Target: Cupin 2 conserved barrel domain-containing protein, from Pseudomonadota

Target sequence: MSAAPGPHRFDDVRVILAPNGTATTKAITPNFYAELDGEFNNFEGHILVMAHSFSEDWGMWEMHPMGDEIVVLQEGDVDFVLWRDGAEAVLNIQEPGSYVVVPQGVWHTARPHKKTSMIFFTPGQGTRNEATPG

Starting nanobody, numbered sequentially along the chain: QVQLQESGGGLVQAGGSLRLSCAASGSNAKIKYAGWYRQAPGKQRELVAVILDDETDYADSVKGRFTISRDNAKNTVYLQMDSLRPEDTAVYYCNAALSVTLLADYWGQGTQVTVSS

Folding the sequences together gives this model.
Amino acid sequence: MSAAPGPHRFDDVRVILAPNGTATTKAITPNFYAELDGEFNNFEGHILVMAHSFSEDWGMWEMHPMGDEIVVLQEGDVDFVLWRDGAEAVLNIQEPGSYVVVPQGVWHTARPHKKTSMIFFTPGQGTRNEATPG
Amino acid sequence: QVQLQESGGGLVQAGGSLRLSCAASGSNAKIKYAGWYRQAPGKQRELVAVILDDETDYADSVKGRFTISRDNAKNTVYLQMDSLRPEDTAVYYCNAALSVTLLADYWGQGTQVTVSS
């Protein structure tokens, strides 16, 4: 059974969008990954919507092979870095509400200049993380 | 490459203790989520304990006996197993996520825990 419509905060509740557009809210609990494994068909065609705050470089590169990601700044100052053509393409983001569309298959990471909070719309199927891009 | 390496398994008598470790290598990224799972012969893999940031949860069968913890300086997650029982015998697997999205995770190869009567 879906939770009440809200209001909700992304700090407390993530959203999973199914391929048909159905939204399921998931409380942020330590069981989150176990629940994802059991409920969402290997995340096929699903989008995770969440907020994340960070003050340190990610230290990892991430790539989503099965769709584009949207990343929206809530507050902070961050270098969002795409790996393109064998080089880093740095996108500095400082204005709340600004966003980046990360094309599928493009490795990316983040390097904040201060505490930064962003909202992510992530196509989760097949996502990879590596210490180096590519 | 990023890898998870479990250690600390072995043979122990019932009532004893073991501490399992799961260390992430190949990156400076911090572990955000970690879980310990176990699988006994002929049984389904089951969740034992999870930690997300500083919050924890446990399977009912291990509450009060097992404790999951994290050392961010070593990028390592631990499972302290006390008051071990023969039914805790299983291969224990570490699962962890090192990314902001928590959608891509890593699995260790497993470490055997055998509890004898």

Nothing here is measured; every structure and outcome is a computed prediction.

## Mutant 1

Problem: Does Lys30→Arg/Val100→Ile reduce the binder's affinity for the target?

Solution: No, predicted affinity stays about the same. In CDR1, Arg30 forms a salt bridge with target Glu56, where lysine has no steady partner. In CDR3, Ile100 keeps valine's contacts with target His52 and Trp58, adding Phe120 and a backbone hydrogen bond to Arg14. Losses elsewhere may offset these gains, and the starting design remains the parent sequence.

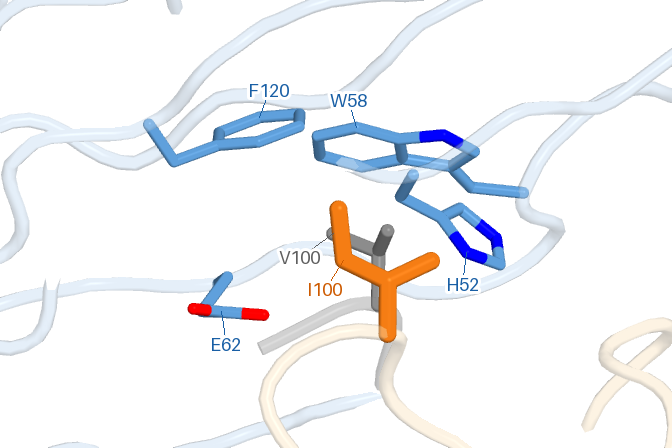
Val100→Ile, with the old side chain gray, the new one orange, and target His52, Trp58 and Phe120 blue. Here and below, any dashes link polar atoms that lie close in one sampled model; the discussion ignores those that don't recur across predictions.

## Mutant 2

Problem: How does Tyr33→Asn/Ser99→Phe fare against the target compared with the parent sequence?

Solution: It is predicted to fare far worse. Beforehand, binder Tyr33 rests against the target's own Tyr33, and CDR3's Ser99 grazes target Glu62. The mutant cannot be placed reliably, so neither the lost ring nor the added bulk can be singled out.

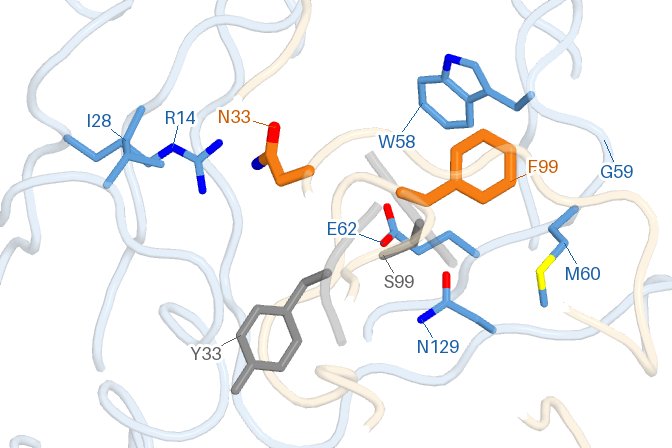
Tyr33→Asn/Ser99→Phe, with target residues including Ile28, Trp58 and Glu62.

## Mutant 3

Problem: Does Leu98→Phe weaken binding?

Solution: No, it strengthens predicted binding. Both side chains at this CDR3 position lie against target Met60, but an aromatic ring probably fits methionine's polarizable side chain better. Nearby, binder Ser99 gains contact with target Asn129, and binder Thr101 with target Met50 and Arg14. Phe98 joins the parent sequence.

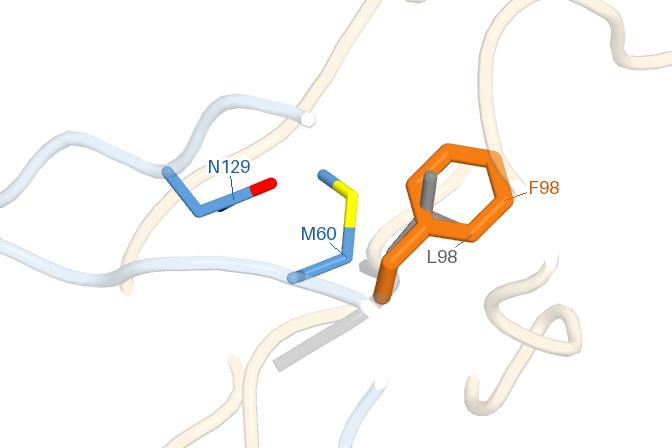
Leu98→Phe, with target Met60 and Asn129.

## Mutant 4

Problem: How does Glu55→Leu change binding?

Solution: It leaves modelled binding about as is, and is not kept. Glutamate and leucine both touch target Pro30 from CDR2, suggesting that this contact does not need a charge.

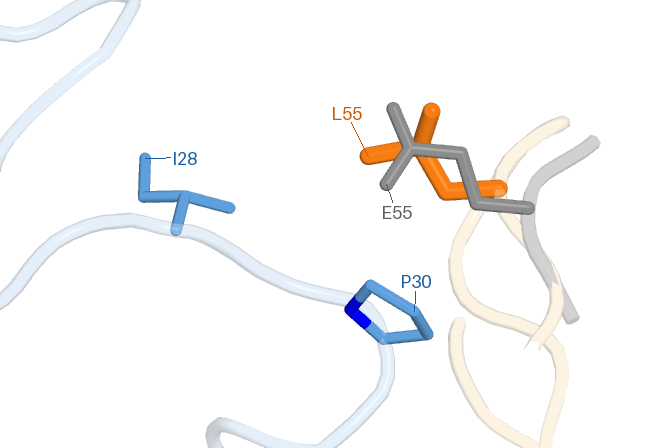
Glu55→Leu, with target Ile28 and Pro30.

## Mutant 5

Problem: If Tyr33→Arg/Glu55→Leu were made, would binding suffer?

Solution: No, it is expected to hold steady. Arg33 takes over tyrosine's contact with target Tyr33, plausibly because arginine pairs well with aromatic rings, and position 55 still meets target Pro30. Binder Leu52 shifts from target Pro30 to Tyr33, while CDR3 trades backbone hydrogen bonds. Neither change is kept.

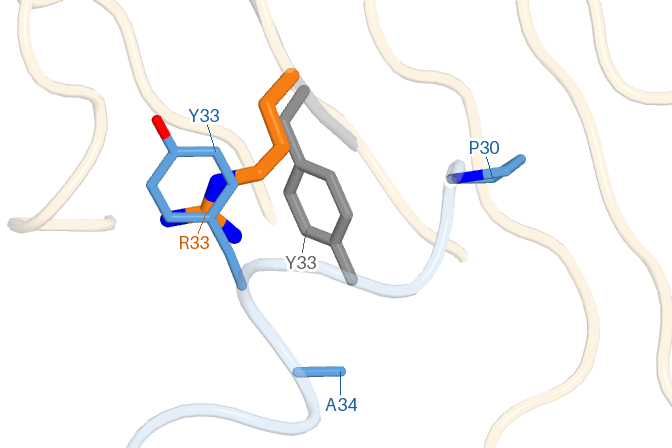
Tyr33→Arg, with target Pro30, Tyr33 and Ala34.

## Mutant 6

Problem: Does the Leu102→Thr mutant lose affinity for the target?

Solution: Yes, predicted affinity drops. In CDR3, Leu102 only brushes target Arg14, Phe32 and Tyr33, whereas Thr102 settles against that tyrosine. However, hydrogen bonds from binder Asp105 to target Tyr33 and from binder Ala104's backbone to target Asn129 disappear, which may outweigh the new packing.

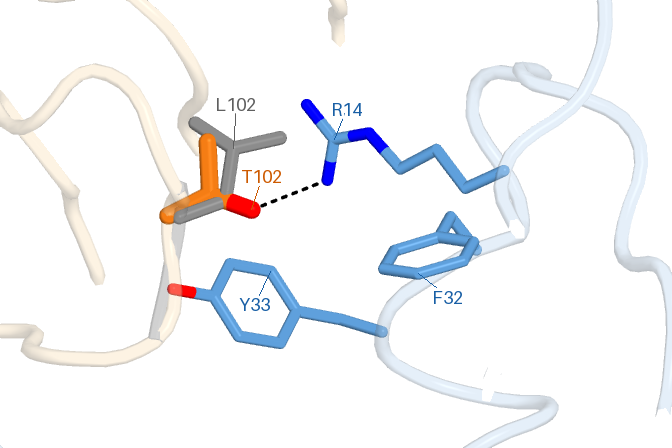
Leu102→Thr, with target Arg14, Phe32 and Tyr33.

## Mutant 7

Problem: Does Tyr33→Arg/Leu102→Thr reduce the binder's affinity?

Solution: No, it raises predicted affinity greatly. Arg33 preserves the contact with target Tyr33, while position 102, loosely engaged before, now sits against target Glu62, a reasonable neighbour for small, polar threonine. Binder Leu52 and the Val100 backbone also engage target Tyr33, and binder Thr101 reaches target His52, although Val100 leaves target Trp58.

Thr102 alone is unfavorable, and Arg33 alongside Leu55 is neutral, so the changes appear to cooperate, perhaps by reseating CDR3. Both join Phe98 in the parent sequence.

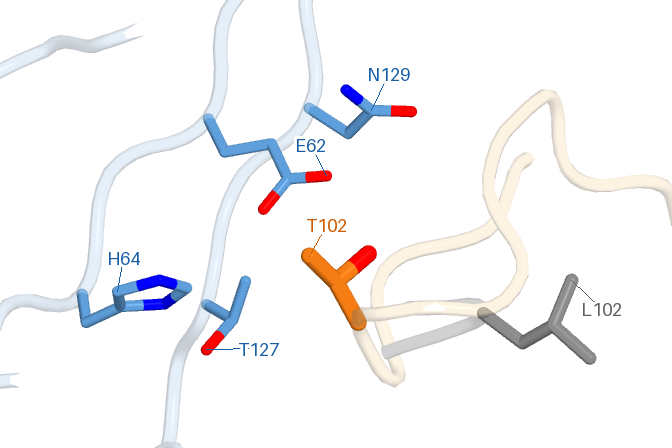
Leu102→Thr, with the old binder laid onto the new pose, beside target Glu62, His64, Thr127 and Asn129.

## Mutant 8

Problem: How does Leu52→Gln fare compared with the parent sequence?

Solution: It fares far worse in the prediction. CDR2's Leu52 nestles against target Pro30 and Tyr33, whereas glutamine only skims them and Thr29. A polar amide is probably a poor match for these two rings.

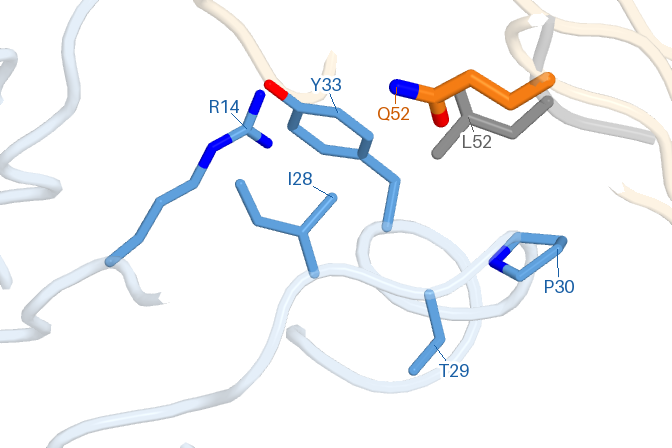
Leu52→Gln, with target Thr29, Pro30 and Tyr33.

## Mutant 9

Problem: Does Thr101→Leu weaken binding?

Solution: No, computed binding looks unaffected. CDR3's Thr101 touches target Met50, His52 and Phe120 and hydrogen-bonds to Glu62. Leucine gives up that bond but retains all these neighbours and adds target Trp58, so extra packing may compensate. Threonine stays.

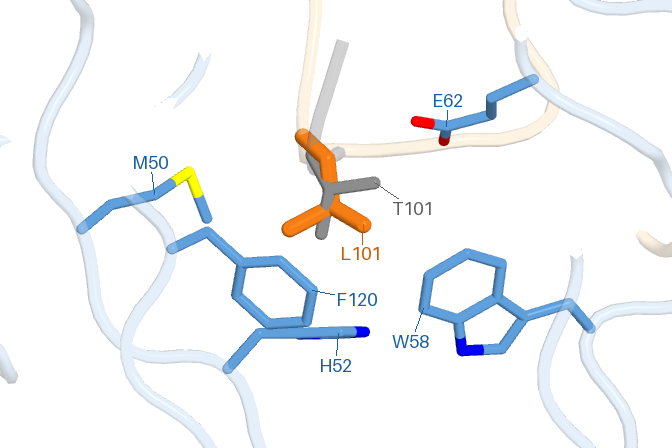
Thr101→Leu, with target Met50, His52, Trp58, Glu62 and Phe120.

## Mutant 10

Problem: Briefly, how does Arg33→Tyr/Leu103→Phe change binding?

Solution: It sharply erodes predicted binding. The restored tyrosine still meets target Tyr33. In CDR3, Phe103 keeps leucine's contacts with target Leu36 and Phe43 but exchanges Tyr33 for Gly124. Binder Leu52 and Val100 also let go of target Tyr33. This suggests that the arrangement in mutant 7 comes undone, though either change could be responsible.

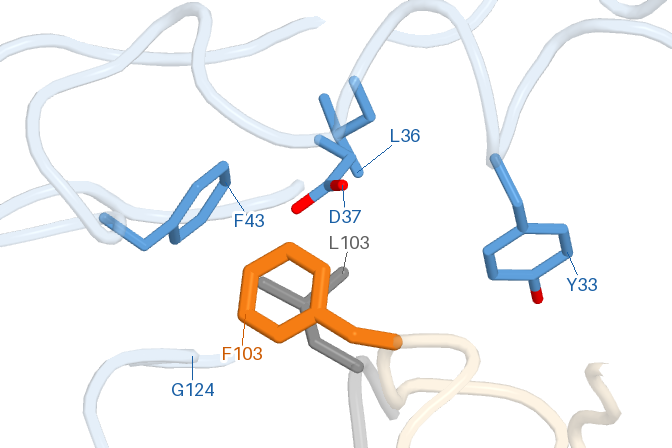
Leu103→Phe, with target Tyr33, Leu36, Phe43 and Gly124.

## Mutant 11

Problem: If Ala29→Gly/Leu103→Gly were made, would binding suffer?

Solution: Yes, binding is predicted to suffer. In CDR1, position 29 swaps packing against target Met60 for a backbone hydrogen bond with target Gly59. Gly103 abandons target Tyr33, Leu36 and Phe43 and scarcely reaches Thr127. Lost hydrophobic contact or greater loop flexibility, at either position, could explain the decline.

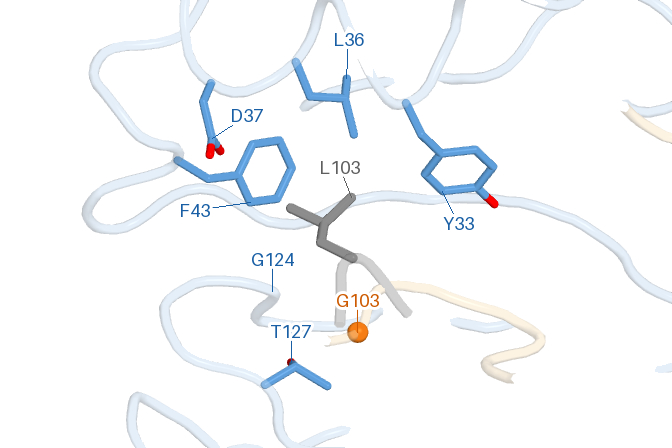
Leu103→Gly, with target Tyr33, Leu36, Phe43 and Thr127.

## Mutant 12

Problem: Does the Phe98→Tyr/Thr102→Asp mutant lose affinity?

Solution: Yes, modelled affinity falls steeply. Tyr98 stays against target Met60, but Asp102 leaves target Glu62 and only grazes Arg14 and Tyr33. Binder Arg33 and Leu52 lose target Tyr33, and binder Asp57 loses its hydrogen bond to target Asn31. Repulsion between aspartate and Glu62 is plausible, but the added hydroxyl at 98 may also contribute.

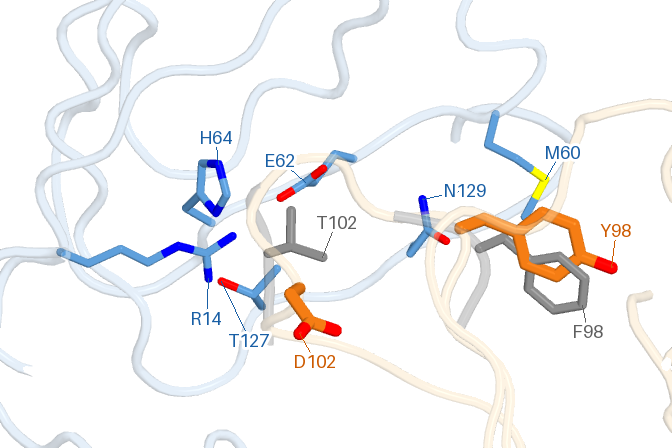
Phe98→Tyr/Thr102→Asp, with target Arg14, Met60 and Glu62.

## Mutant 13

Problem: Does Phe98→Asn reduce the binder's affinity?

Solution: Yes, it greatly reduces predicted affinity. The ring covering target Met60 becomes a small polar amide, and no trustworthy model of the complex emerges. With phenylalanine ahead of both leucine and asparagine, this position seems to want a large nonpolar surface.

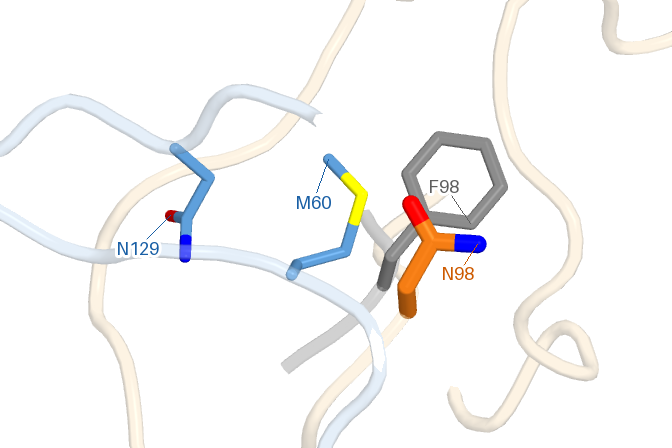
Phe98→Asn, with target Met60 and Asn129.

## Mutant 14

Problem: How does Ser27→Leu/Glu55→Asp fare beside the parent sequence?

Solution: It is expected to fare far worse. CDR1's Ser27 lightly touches target Gly59, Met60 and Ala131, while leucine rests on Ala131 alone. Asp55, like glutamate, meets target Pro30. These contacts do not explain so large a loss.

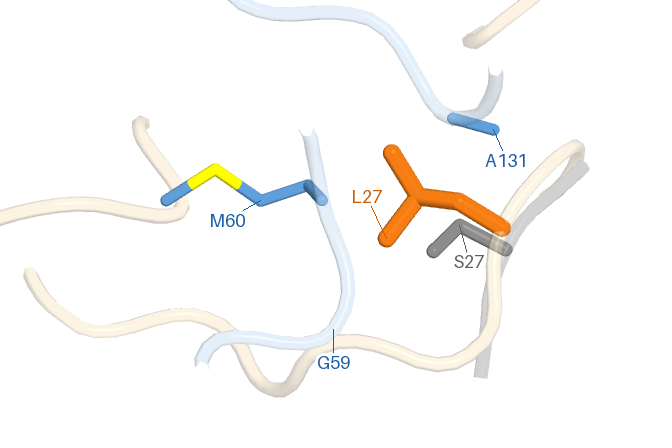
Ser27→Leu, with target Gly59, Met60 and Ala131.

## Mutant 15

Problem: Does Val100→Ile weaken binding?

Solution: No, predicted binding is essentially unchanged. Both residues lie against target Met50 and His52 and hydrogen-bond through their backbone to target Tyr33. The extra carbon seems tolerated without adding much, so valine stays.

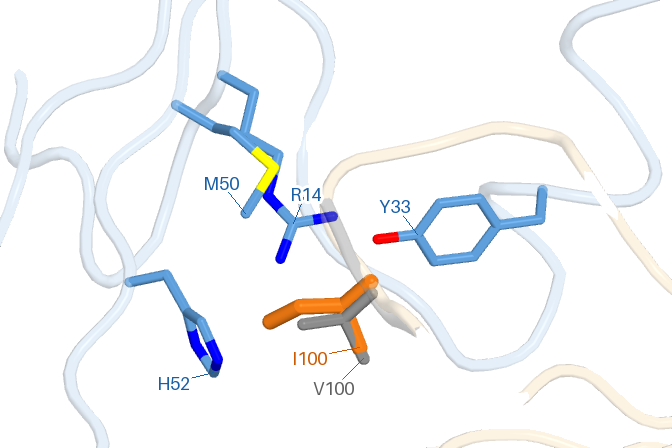
Val100→Ile, with target Tyr33, Met50 and His52.

## What the target wants

The best design is mutant 7, carrying Tyr33→Arg/Leu98→Phe/Leu102→Thr. Its interface is confidently modelled, and it is predicted to bind far better than the starting nanobody.

Final sequence: QVQLQESGGGLVQAGGSLRLSCAASGSNAKIKRAGWYRQAPGKQRELVAVILDDETDYADSVKGRFTISRDNAKNTVYLQMDSLRPEDTAVYYCNAAFSVTTLADYWGQGTQVTVSS

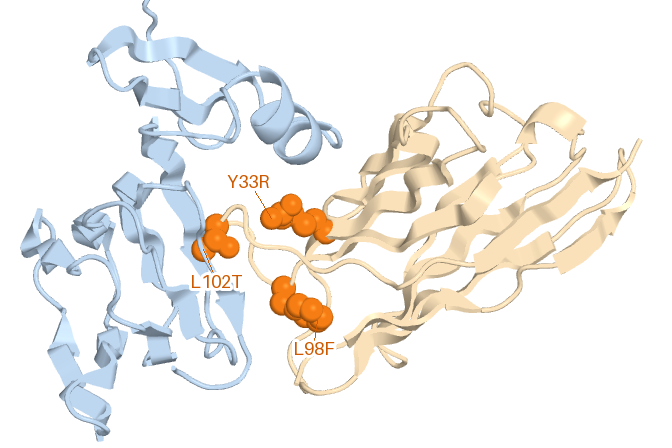
The final complex, with the target pale blue, the binder pale orange and the changed side chains as orange spheres.

The predictions favor an interface carried by CDR3: phenylalanine at 98 against target Met60, valine or isoleucine at 100 and threonine or leucine at 101 against target Met50 and His52, and probably leucine at 103 against target Tyr33, Leu36 and Phe43. They favor binder Arg33 and Thr102 as a pair, facing target Tyr33 and Glu62 respectively, with hydrophobic binder Leu52 spanning target Pro30 and Tyr33.

They disfavor polar amides at binder positions 52 and 98, and Thr102 without Arg33. Aspartate at 102 and glycine or phenylalanine at 103 also look risky, although each appears only alongside another change.